A tryptophan on a helix marked this site on the target, a NIPSNAP family protein from an Oscillospiraceae bacterium. The site also took in helical lysines and a stretch of strand. The binder was an antibody Fv.

Target sequence: MMYEVRIYRAKEGKFDKICNRFSDGTLRIFEKLNIEVTDFWIDKNKGVLVYVCKFDDIADQAKKWGLFSGDPEWKDLKMKSEENGPLLESIESFNMERAPFFNSK

Starting Fv: VH: QVQLVQSGAEVKKPGASVKVSCKASGYTFTNYYMHWVRQAPGQGLEWMGWINPNNGETNYTQMFQGRVTMTRDTSISTAYMEVSRLRSDDTAVYYCARDLDPSGLDHSLGVWGKGTTVTVSS VL: QSALTQPPSASGSPGQSVTISCTGTSSDDEIYYDFSWYQQHPGKAPKLMIYEDSRRPSGVPDRFSGSKSGNTASLTVSGLQAEDEADYYCSSNADAYTLVFGGGTKLTVL

Computed backbone of the complex, before any changes:
């Protein structure tokens, strides 16, 4: 069991577009491909969006991101959303594990 | 505007090491993966691996595992690639190349350095 | 390990169209997700012509087009010009995090 946090920083003026891309399609495509999103947060003022995915292991992670990158629905959504240029300044990713010092049941 | 400037040509003997530099400008260096690709004389392109300049994480092709080291210095926006235990068949042009977008998942090499010729001969 | 197979050469006359293929092996060991195409003139660095199967970077003429069917990508160059004479390489992911290049196709404009 492993987690991946992804941090998106939008280009100036593009934050609403990246949020709409998630709500209009990306989250549905994640569900179609069994990419489980456990948490999703935004900072509207700084144009930052953070979400956490859960995977069984590194092999599951690699397989599912490969399926996502090659998905025809995703390719079409990305191309259409970027008609007026790229939306993102940066994407950071960290593989994570549950912290042993935080156990809220 | 986006540029990758590589270090100059090198001549080495078998068994030596070579370290090639790639200085980036015109963009935020830590936002995009940097790849290294080589091309032996008269041959095709061969992907060697990438480095994530943000955290130093690397991924090498199996052929180069154990002989290649990719590093970076974020203070001067420079990536490095070192090949050890050089053989004559390591003679090639070595390119640095940047990903087109920052995702780290869909690698398309949008910006290329001009290449560094490394010659390995006795 | 699987490689991308390209014809070693292709040719056409000025004004014609030429299509170069790039086929991944049918091995179950690898998945080819996104294809890119690179143009390389002698002594020069490669230049990205097509990415994500069919998209063109800014500055690439629309007479260069890409498509994909299954694990075969195609680069079509229409309205051939003398300056299109070059080596062309496809690339794709060998897995989610790695690249592989095809062996290259030398395009001659006759």
């Amino acid at each position: 069991m492993m987690y991946e946090v992804r941090i998106y920083r939008a280009k100036e003026g593009k934050f609403d577009k990246i949020c709409n891309r998630f709500s209009d399609g990306t989250l549905r495509i994640f569900e179609k491909l069994n990419i489980e999103v456990t948490d999703f947060w935004i900072d509207k003022n700084k144009g930052v969006l953070v979400y956490v995915c859960k995977f069984d292991d590194i092999a599951d992670q690699a397989k599912k991101w490969g399926l996502f990158s090659g998905d025809p629905e995703w390719k079409d959504l990305k191309m259409k959303s970027e008609e007026n240029g790229p939306l993102l300044e940066s994407i950071e990713s960290f593989n994570m594990e549950r912290a042993p010092f935080f156990n809220s049941k | 505007q986006v540029q990758l400037v590589q270090s100059g040509a090198e001549v080495k003997k078998p068994g030596a090491s070579v370290k090639v530099s790639c200085k980036a400008s015109g963009y935020t260096f830590t936002n995009y993966y940097m790849h290294w690709v080589r091309q032996a004389p008269g041959q095709g392109l061969e992907w060697m691996g990438w480095i994530n300049p943000n955290n130093g994480e690397t991924n090498y092709t199996q052929m180069f595992q154990g002989r290649v080291t990719m590093t970076r210095d974020t203070s001067i926006s420079t990536a490095y690639m070192e090949v050890s235990r050089l053989r004559s068949d390591d003679t090639a042009v070595y390119y640095c190349a940047r990903d087109l977008d920052p995702s780290g998942l869909d690698h398309s090499l949008g910006v290329w350095g001009k290449g560094t010729t490394v010659t390995v001969s006795s | 390990q699987s490689a991308l197979t390209q014809p070693p050469s292709a040719s056409g006359s000025p004004g014609q169209s030429v299509t170069i293929s790039c086929t991944g092996t049918s091995s179950d060991d690898e998945i080819y997700y996104d294809f890119s195409w690179y143009q390389q003139h002698p002594g020069k660095a490669p230049k990205l012509m097509i990415y994500e199967d069919s998209r063109r970077p800014s500055g690439v003429p629309d007479r260069f087009s890409g498509s994909k069917s299954g694990n075969t990508a195609s680069l079509t160059v229409s309205g051939l010009q003398a300056e299109d004479e070059a080596d062309y390489y496809c690339s794709s992911n060998a897995d989610a995090y790695t690249l592989v290049f095809g062996g290259g196709t030398k395009l001659t404009v006759l």

All structures here were modelled, so every effect on binding is a prediction rather than a measurement. Numbering runs sequentially along each chain. Binder residues are marked heavy or light; unmarked ones, such as that tryptophan, Trp65, are the target's. The starting Fv was the first baseline.

## Design 1: Light CDR1 and CDR2

The mutations were light Y33T/D34S/D53E/R55H. Light Tyr33 had rested on Gly66 and Gly70, light Asp34 and Asp53 had paired with Lys75, and light Arg55 had contacted Met79 and Glu82. The modelled interface came out less stable. Light Glu53 still paired with Lys75, but the salt bridges from light 34 and 55 vanished, which may explain the drop.

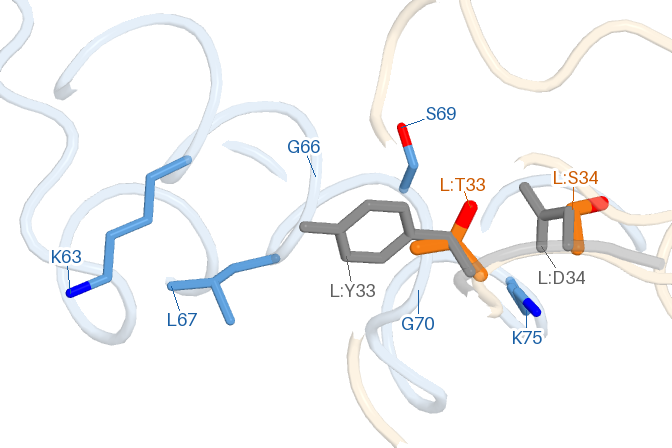
Light Y33T/D34S near Gly66, Gly70 and Lys75, with old side chains gray, new ones orange and target residues blue. Here and below, any dashes link polar atoms that lie close in one sampled model; the discussion ignores those that don't recur across predictions.

## Design 2: Light 97

Light Y97T replaced a CDR3 tyrosine that lay against Ala62. Predicted affinity went down sharply. Threonine made no lasting contact, probably being too short to cover this patch of helix.

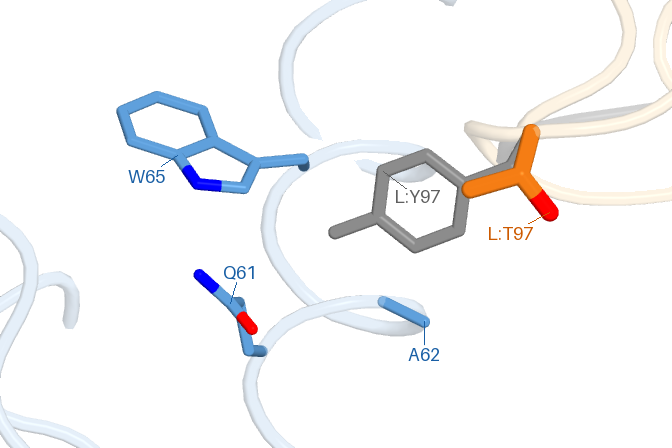
Light Y97T near Gln61, Ala62 and Trp65.

## Design 3: Both CDR3s and light CDR2

Heavy S103E/L105F came with light R55E/Y97F. Heavy Ser103 had grazed Arg6 and Ile91, heavy Leu105 had leaned on Trp65, light Arg55 on Met79, and light Tyr97 on Ala62. This variant was a much weaker predicted binder than the baseline. Both phenylalanines packed more widely, but light Glu55 lost Met79 and Glu82, and heavy Glu103 barely engaged. The new acids are plausible suspects, though neither was tested alone.

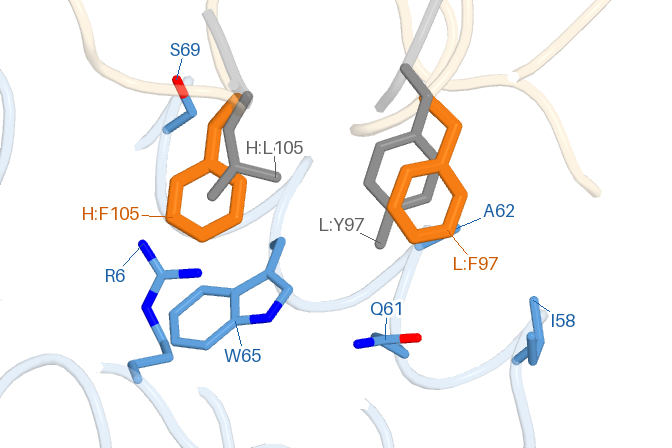
Heavy L105F and light Y97F near Arg6, Gln61, Ala62 and Trp65.

## Design 4: Heavy CDR2, light CDR1 and CDR3

Heavy E57R joined light D34N/N93Y/Y97F. Heavy Glu57 and light Asn93 had made no steady contact, light Asp34 had paired with Lys75, and light Tyr97 had touched Ala62. The design was predicted to outbind the baseline, and replaced it.

Light Asn34 hydrogen-bonded to Lys75 and the Ser69 backbone, light Tyr93 bonded to Ser69, and light Phe97 spread over Ile58, Gln61 and Ala62. Heavy Arg57 only brushed the target. Better anchoring along the helix probably helped, but the credit belongs to the set.

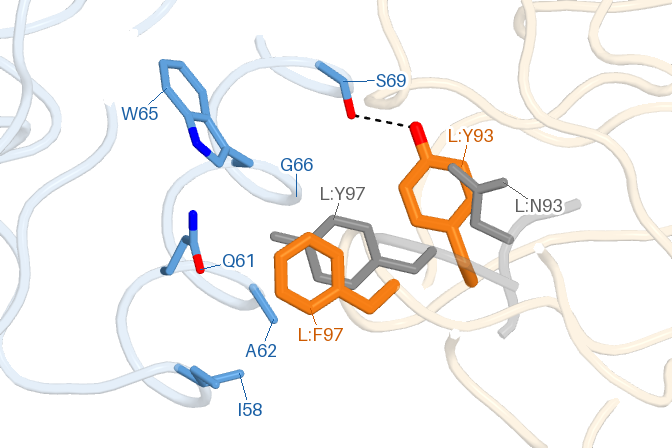
Light N93Y/Y97F near Ile58, Gln61, Ala62 and Ser69.

## Design 5: Asparagines in both chains

Heavy N31K/N54K/N55M and light N34D replaced hydrogen-bonding asparagines. The heavy ones had held the Glu89 backbone, Glu92 and the Ser93 backbone, respectively, and the light one Ser69 and Lys75. The predicted grip loosened greatly. No reliable pose emerged, so I can only suspect that too many short polar anchors went at once.

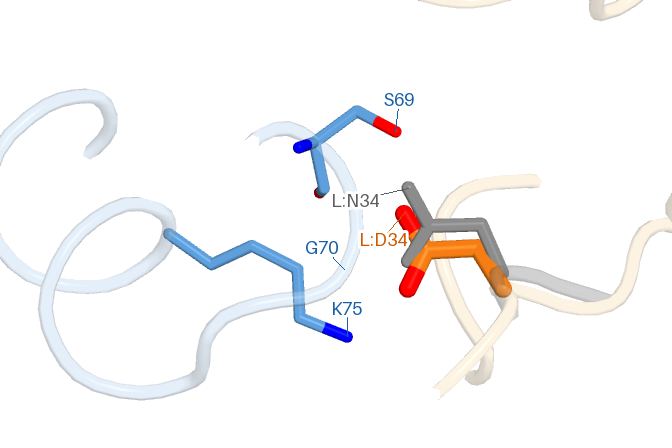
Light N34D, laid onto the earlier design's pose, near Ser69, Gly70 and Lys75.

## Design 6: Heavy 102

Heavy P102I changed a CDR3 proline that only skimmed Leu88 through Ile91. The modelled interface became more stable, and this became the baseline. Isoleucine packed against Leu88, Ser90 and Ile91. Its larger hydrophobic surface apparently outweighed losing the heavy CDR3 contacts with Arg6 and the salt bridge from light Glu52 to Lys78.

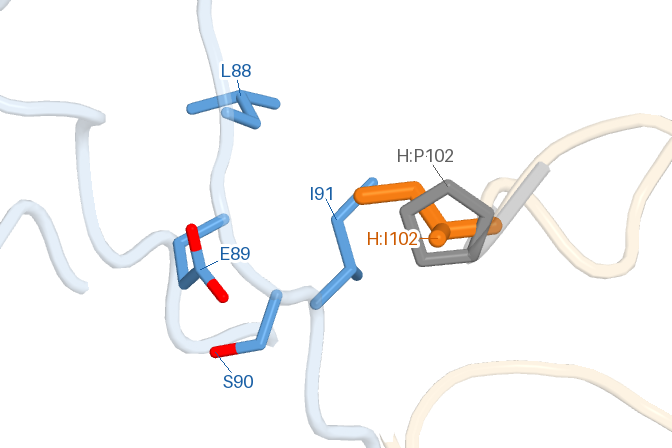
Heavy P102I beside Leu88, Glu89, Ser90 and Ile91.

## Design 7: Leucine at heavy 102

Heavy I102L swapped the isoleucine on Leu88, Ser90 and Ile91 for its isomer. Computed affinity held about steady, and the baseline stayed. Leucine covered the same residues, suggesting that size and hydrophobicity mattered more than branching.

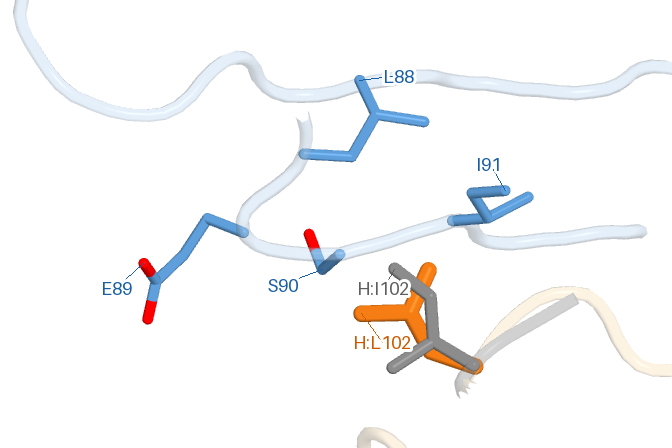
Heavy I102L beside Leu88, Ser90 and Ile91.

## Design 8: Light 55

Light R55W replaced the CDR2 arginine, which by now just packed on Met79. The variant was a weaker binder in the prediction. Tryptophan also lay on Met79, while light Glu52 came off Lys75. Perhaps the rigid ring crowded its neighbours, but the contacts don't settle it.

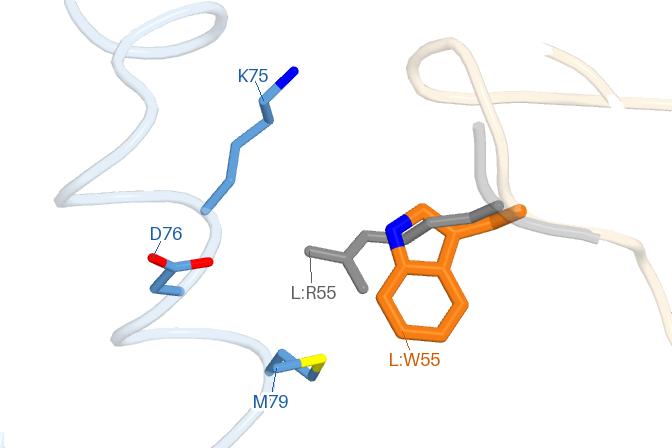
Light R55W near Lys75, Asp76 and Met79.

## Design 9: Heavy CDR3, light CDR1 and CDR3

Heavy I102M accompanied light Y33S/Y93S/D95P. Heavy Ile102 had covered Leu88, Ser90 and Ile91; light Tyr33 had covered Gly66, Leu67 and Gly70; light Tyr93 had bonded to Ser69; and light Asp95 had touched Ala62. This design was predicted to underperform the baseline. Heavy Met102 still packed, though not on Ile91. Light Ser33 kept only Gly66, and light Ser93 and Pro95 disengaged, so thinner coverage of the helix probably contributed.

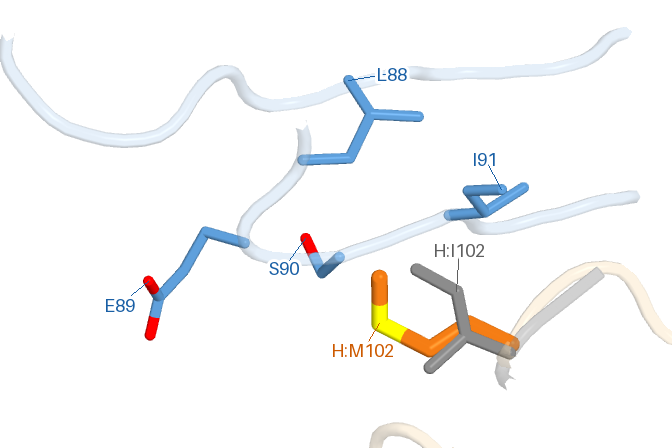
Heavy I102M beside Leu88, Glu89, Ser90 and Ile91.

## Design 10: Alanine at heavy 102

Heavy I102A shortened the side chain lying on Leu88, Ser90 and Ile91. The computed hold on the target loosened a great deal. Alanine scarcely reached Glu89 and Ile91. Light Glu52 regained its salt bridge to Lys78, but that evidently could not replace the hydrophobic packing.

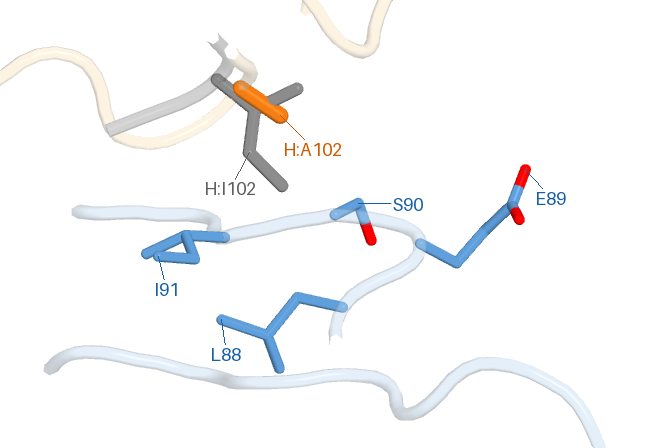
Heavy I102A beside Leu88, Glu89, Ser90 and Ile91.

## Design 11: Light 95

Light D95H altered a CDR3 aspartate resting on Ala62. The interface was predicted to be less stable. Histidine found no steady partner, light Tyr93 moved its hydrogen bond from Ser69 to the Ala62 backbone, and heavy Leu105 lost its backbone bond to Ser69. The cost may have come from this rearrangement.

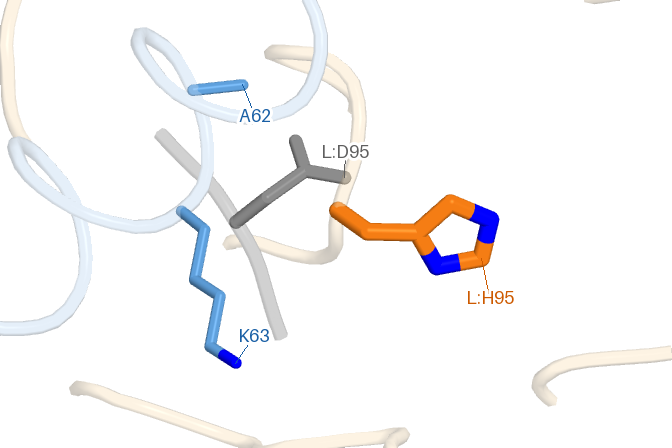
Light D95H near Ala62 and Lys63.

## Design 12: Heavy CDR3 and light CDR2

Heavy D101E/I102A/D106E came with light R55Q. Heavy Asp101 had paired with Lys78, heavy Ile102 had packed around Ser90, heavy Asp106 had grazed Ser69, and light Arg55 had lain on Met79. Predicted affinity fell steeply. Heavy Glu101 kept the salt bridge, but the other new side chains made little or no contact. Heavy I102A had been very costly alone and could account for much of this.

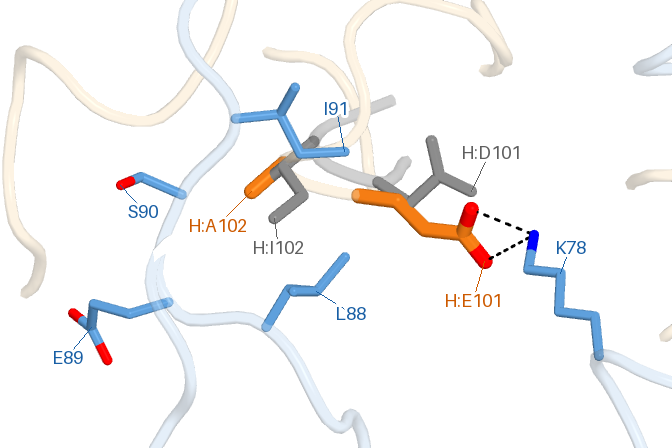
Heavy D101E/I102A near Lys78 and Leu88 through Ile91.

## Design 13: Heavy CDR2 and both CDR3s

The mutations were heavy R57E/I102P/L105Y and light Y93N. Heavy Arg57 had been peripheral, heavy Ile102 had packed around Ser90, heavy Leu105 had contacted Trp65 and Ser69, and light Tyr93 had bonded to Ser69. The variant was modelled as a weaker binder than the baseline. Heavy Tyr105 added hydrogen bonds to Glu4, Gln61 and Ser93, but the other positions, back at their starting residues, hardly engaged. Those reversions could have masked any benefit from the tyrosine.

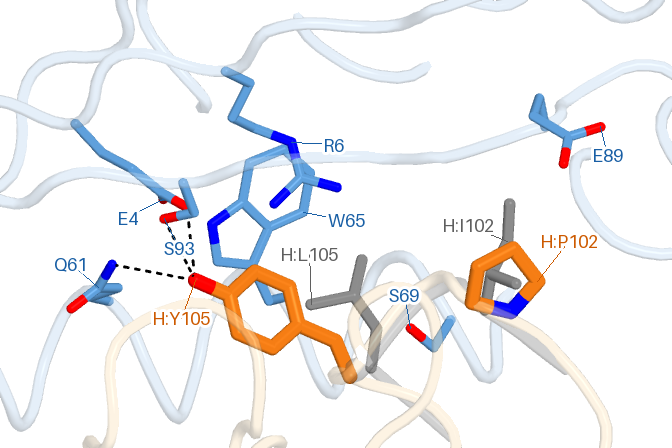
Heavy I102P/L105Y near Glu4, Gln61, Trp65, Ser69 and Ser93.

## Design 14: Light 33

Light Y33F removed the hydroxyl from the CDR1 ring on Gly66, Leu67 and Gly70. The design roughly matched the baseline in predicted binding and was not carried forward. Phenylalanine kept Gly66 and Leu67, so the hydroxyl seemed dispensable. Glycines leave a helix face open, which suits a flat ring.

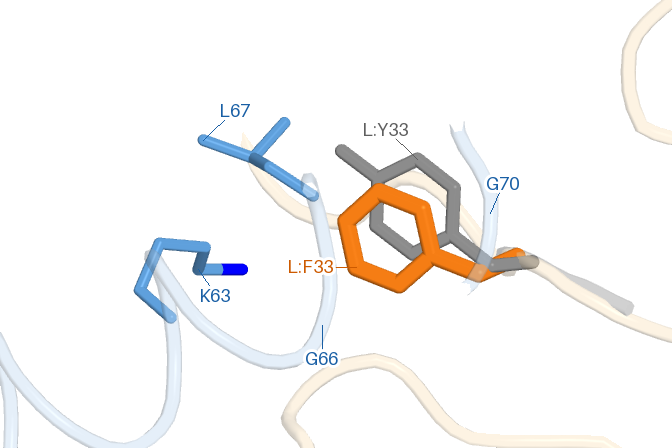
Light Y33F near Gly66, Leu67 and Gly70.

## Design 15: Heavy CDR3 with light-chain loops

Heavy I102V joined light Y33K/N34R/A96S. Heavy Ile102 had packed around Ser90, light Tyr33 on the glycine patch, and light Ala96 on Trp65, with a backbone bond to Ala62; light Asn34 had linked Ser69 and Lys75. The predicted grip was much looser. Heavy Val102 missed Leu88 and Ile91, light Lys33 left the glycines, and light Ser96 left Trp65. Light Arg34 sat against Lys75, so repulsion likely compounded the lost packing.

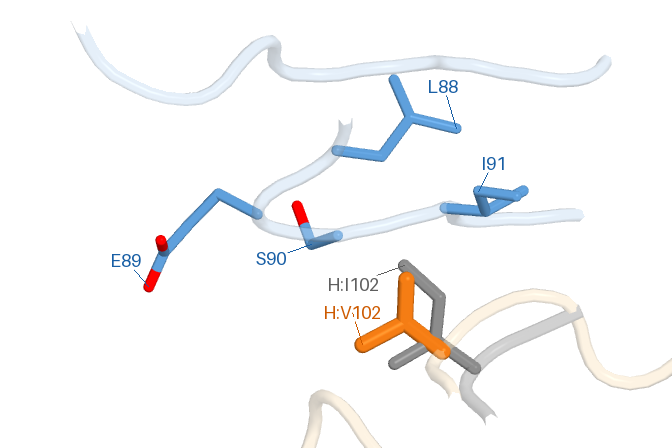
Heavy I102V beside Leu88, Glu89, Ser90 and Ile91.

## Design 16: Light 34

Light N34S shortened the residue bonded to Lys75 and the Ser69 backbone. The modelled interface was far less stable. Serine kept Lys75 but lost Ser69, as did heavy Leu105, and light Tyr33 slipped off Leu67 and Gly70. The amide probably held this region in register by bonding to both partners at once.

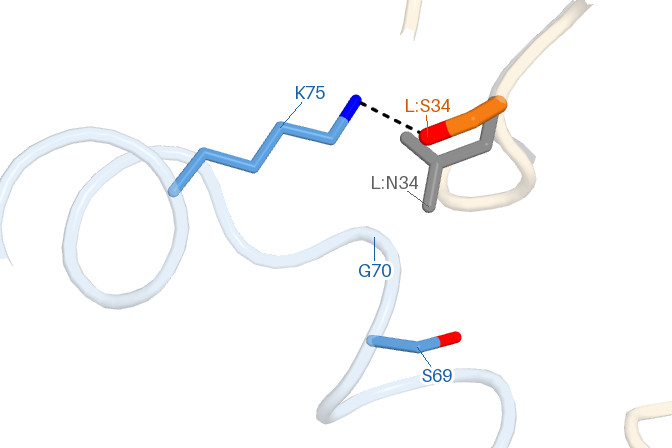
Light N34S near Ser69, Gly70 and Lys75.

## Design 17: Heavy 28

Heavy T28S changed a CDR1 threonine with no steady target contact. Predicted affinity stayed about level, and the baseline stood. Serine made no contact either, as one might expect of a conservative swap outside the interface.

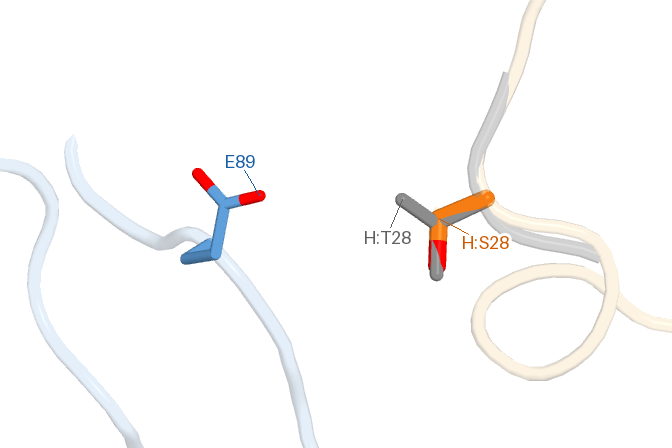
Heavy T28S with Glu89.

## What the predictions favored

The best overall was design 6, carrying heavy E57R/P102I and light D34N/N93Y/Y97F. It had a confident modelled interface and far better predicted binding than the start.

Final Fv: VH: QVQLVQSGAEVKKPGASVKVSCKASGYTFTNYYMHWVRQAPGQGLEWMGWINPNNGRTNYTQMFQGRVTMTRDTSISTAYMEVSRLRSDDTAVYYCARDLDISGLDHSLGVWGKGTTVTVSS VL: QSALTQPPSASGSPGQSVTISCTGTSSDDEIYYNFSWYQQHPGKAPKLMIYEDSRRPSGVPDRFSGSKSGNTASLTVSGLQAEDEADYYCSSYADAFTLVFGGGTKLTVL

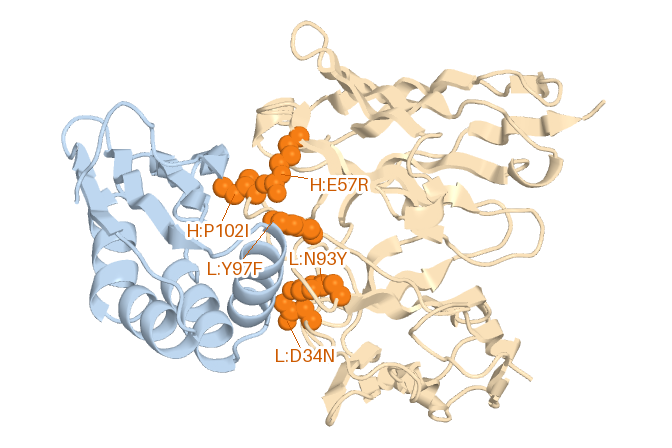
The final complex, with the target pale blue, the binder pale orange and side chains that differ from the start as orange spheres.

The clearest preferences were isoleucine or leucine at heavy 102, against Leu88, Ser90 and Ile91, and asparagine at light 34, linking Ser69 to Lys75. Along the helix, the predictions favored aromatic rings at light 33, over Gly66 and Leu67, and at light 97, over Ala62. Light Asp95 and Arg55 each did better than their single replacements.

The best design also kept light Tyr93 on Ser69, heavy Leu105 and light Ala96 on Trp65, acids at heavy 101 and light 53 facing Lys78 and Lys75, and heavy Asn31, Asn54 and Asn55 along the strand, although none of these was tested alone.

The predictions argued against small side chains at heavy 102, light 34 or light 97 and, less certainly, against positive charge beside Lys75 or replacing the strand-binding asparagines together. Extra salt bridges did not make up for lost packing.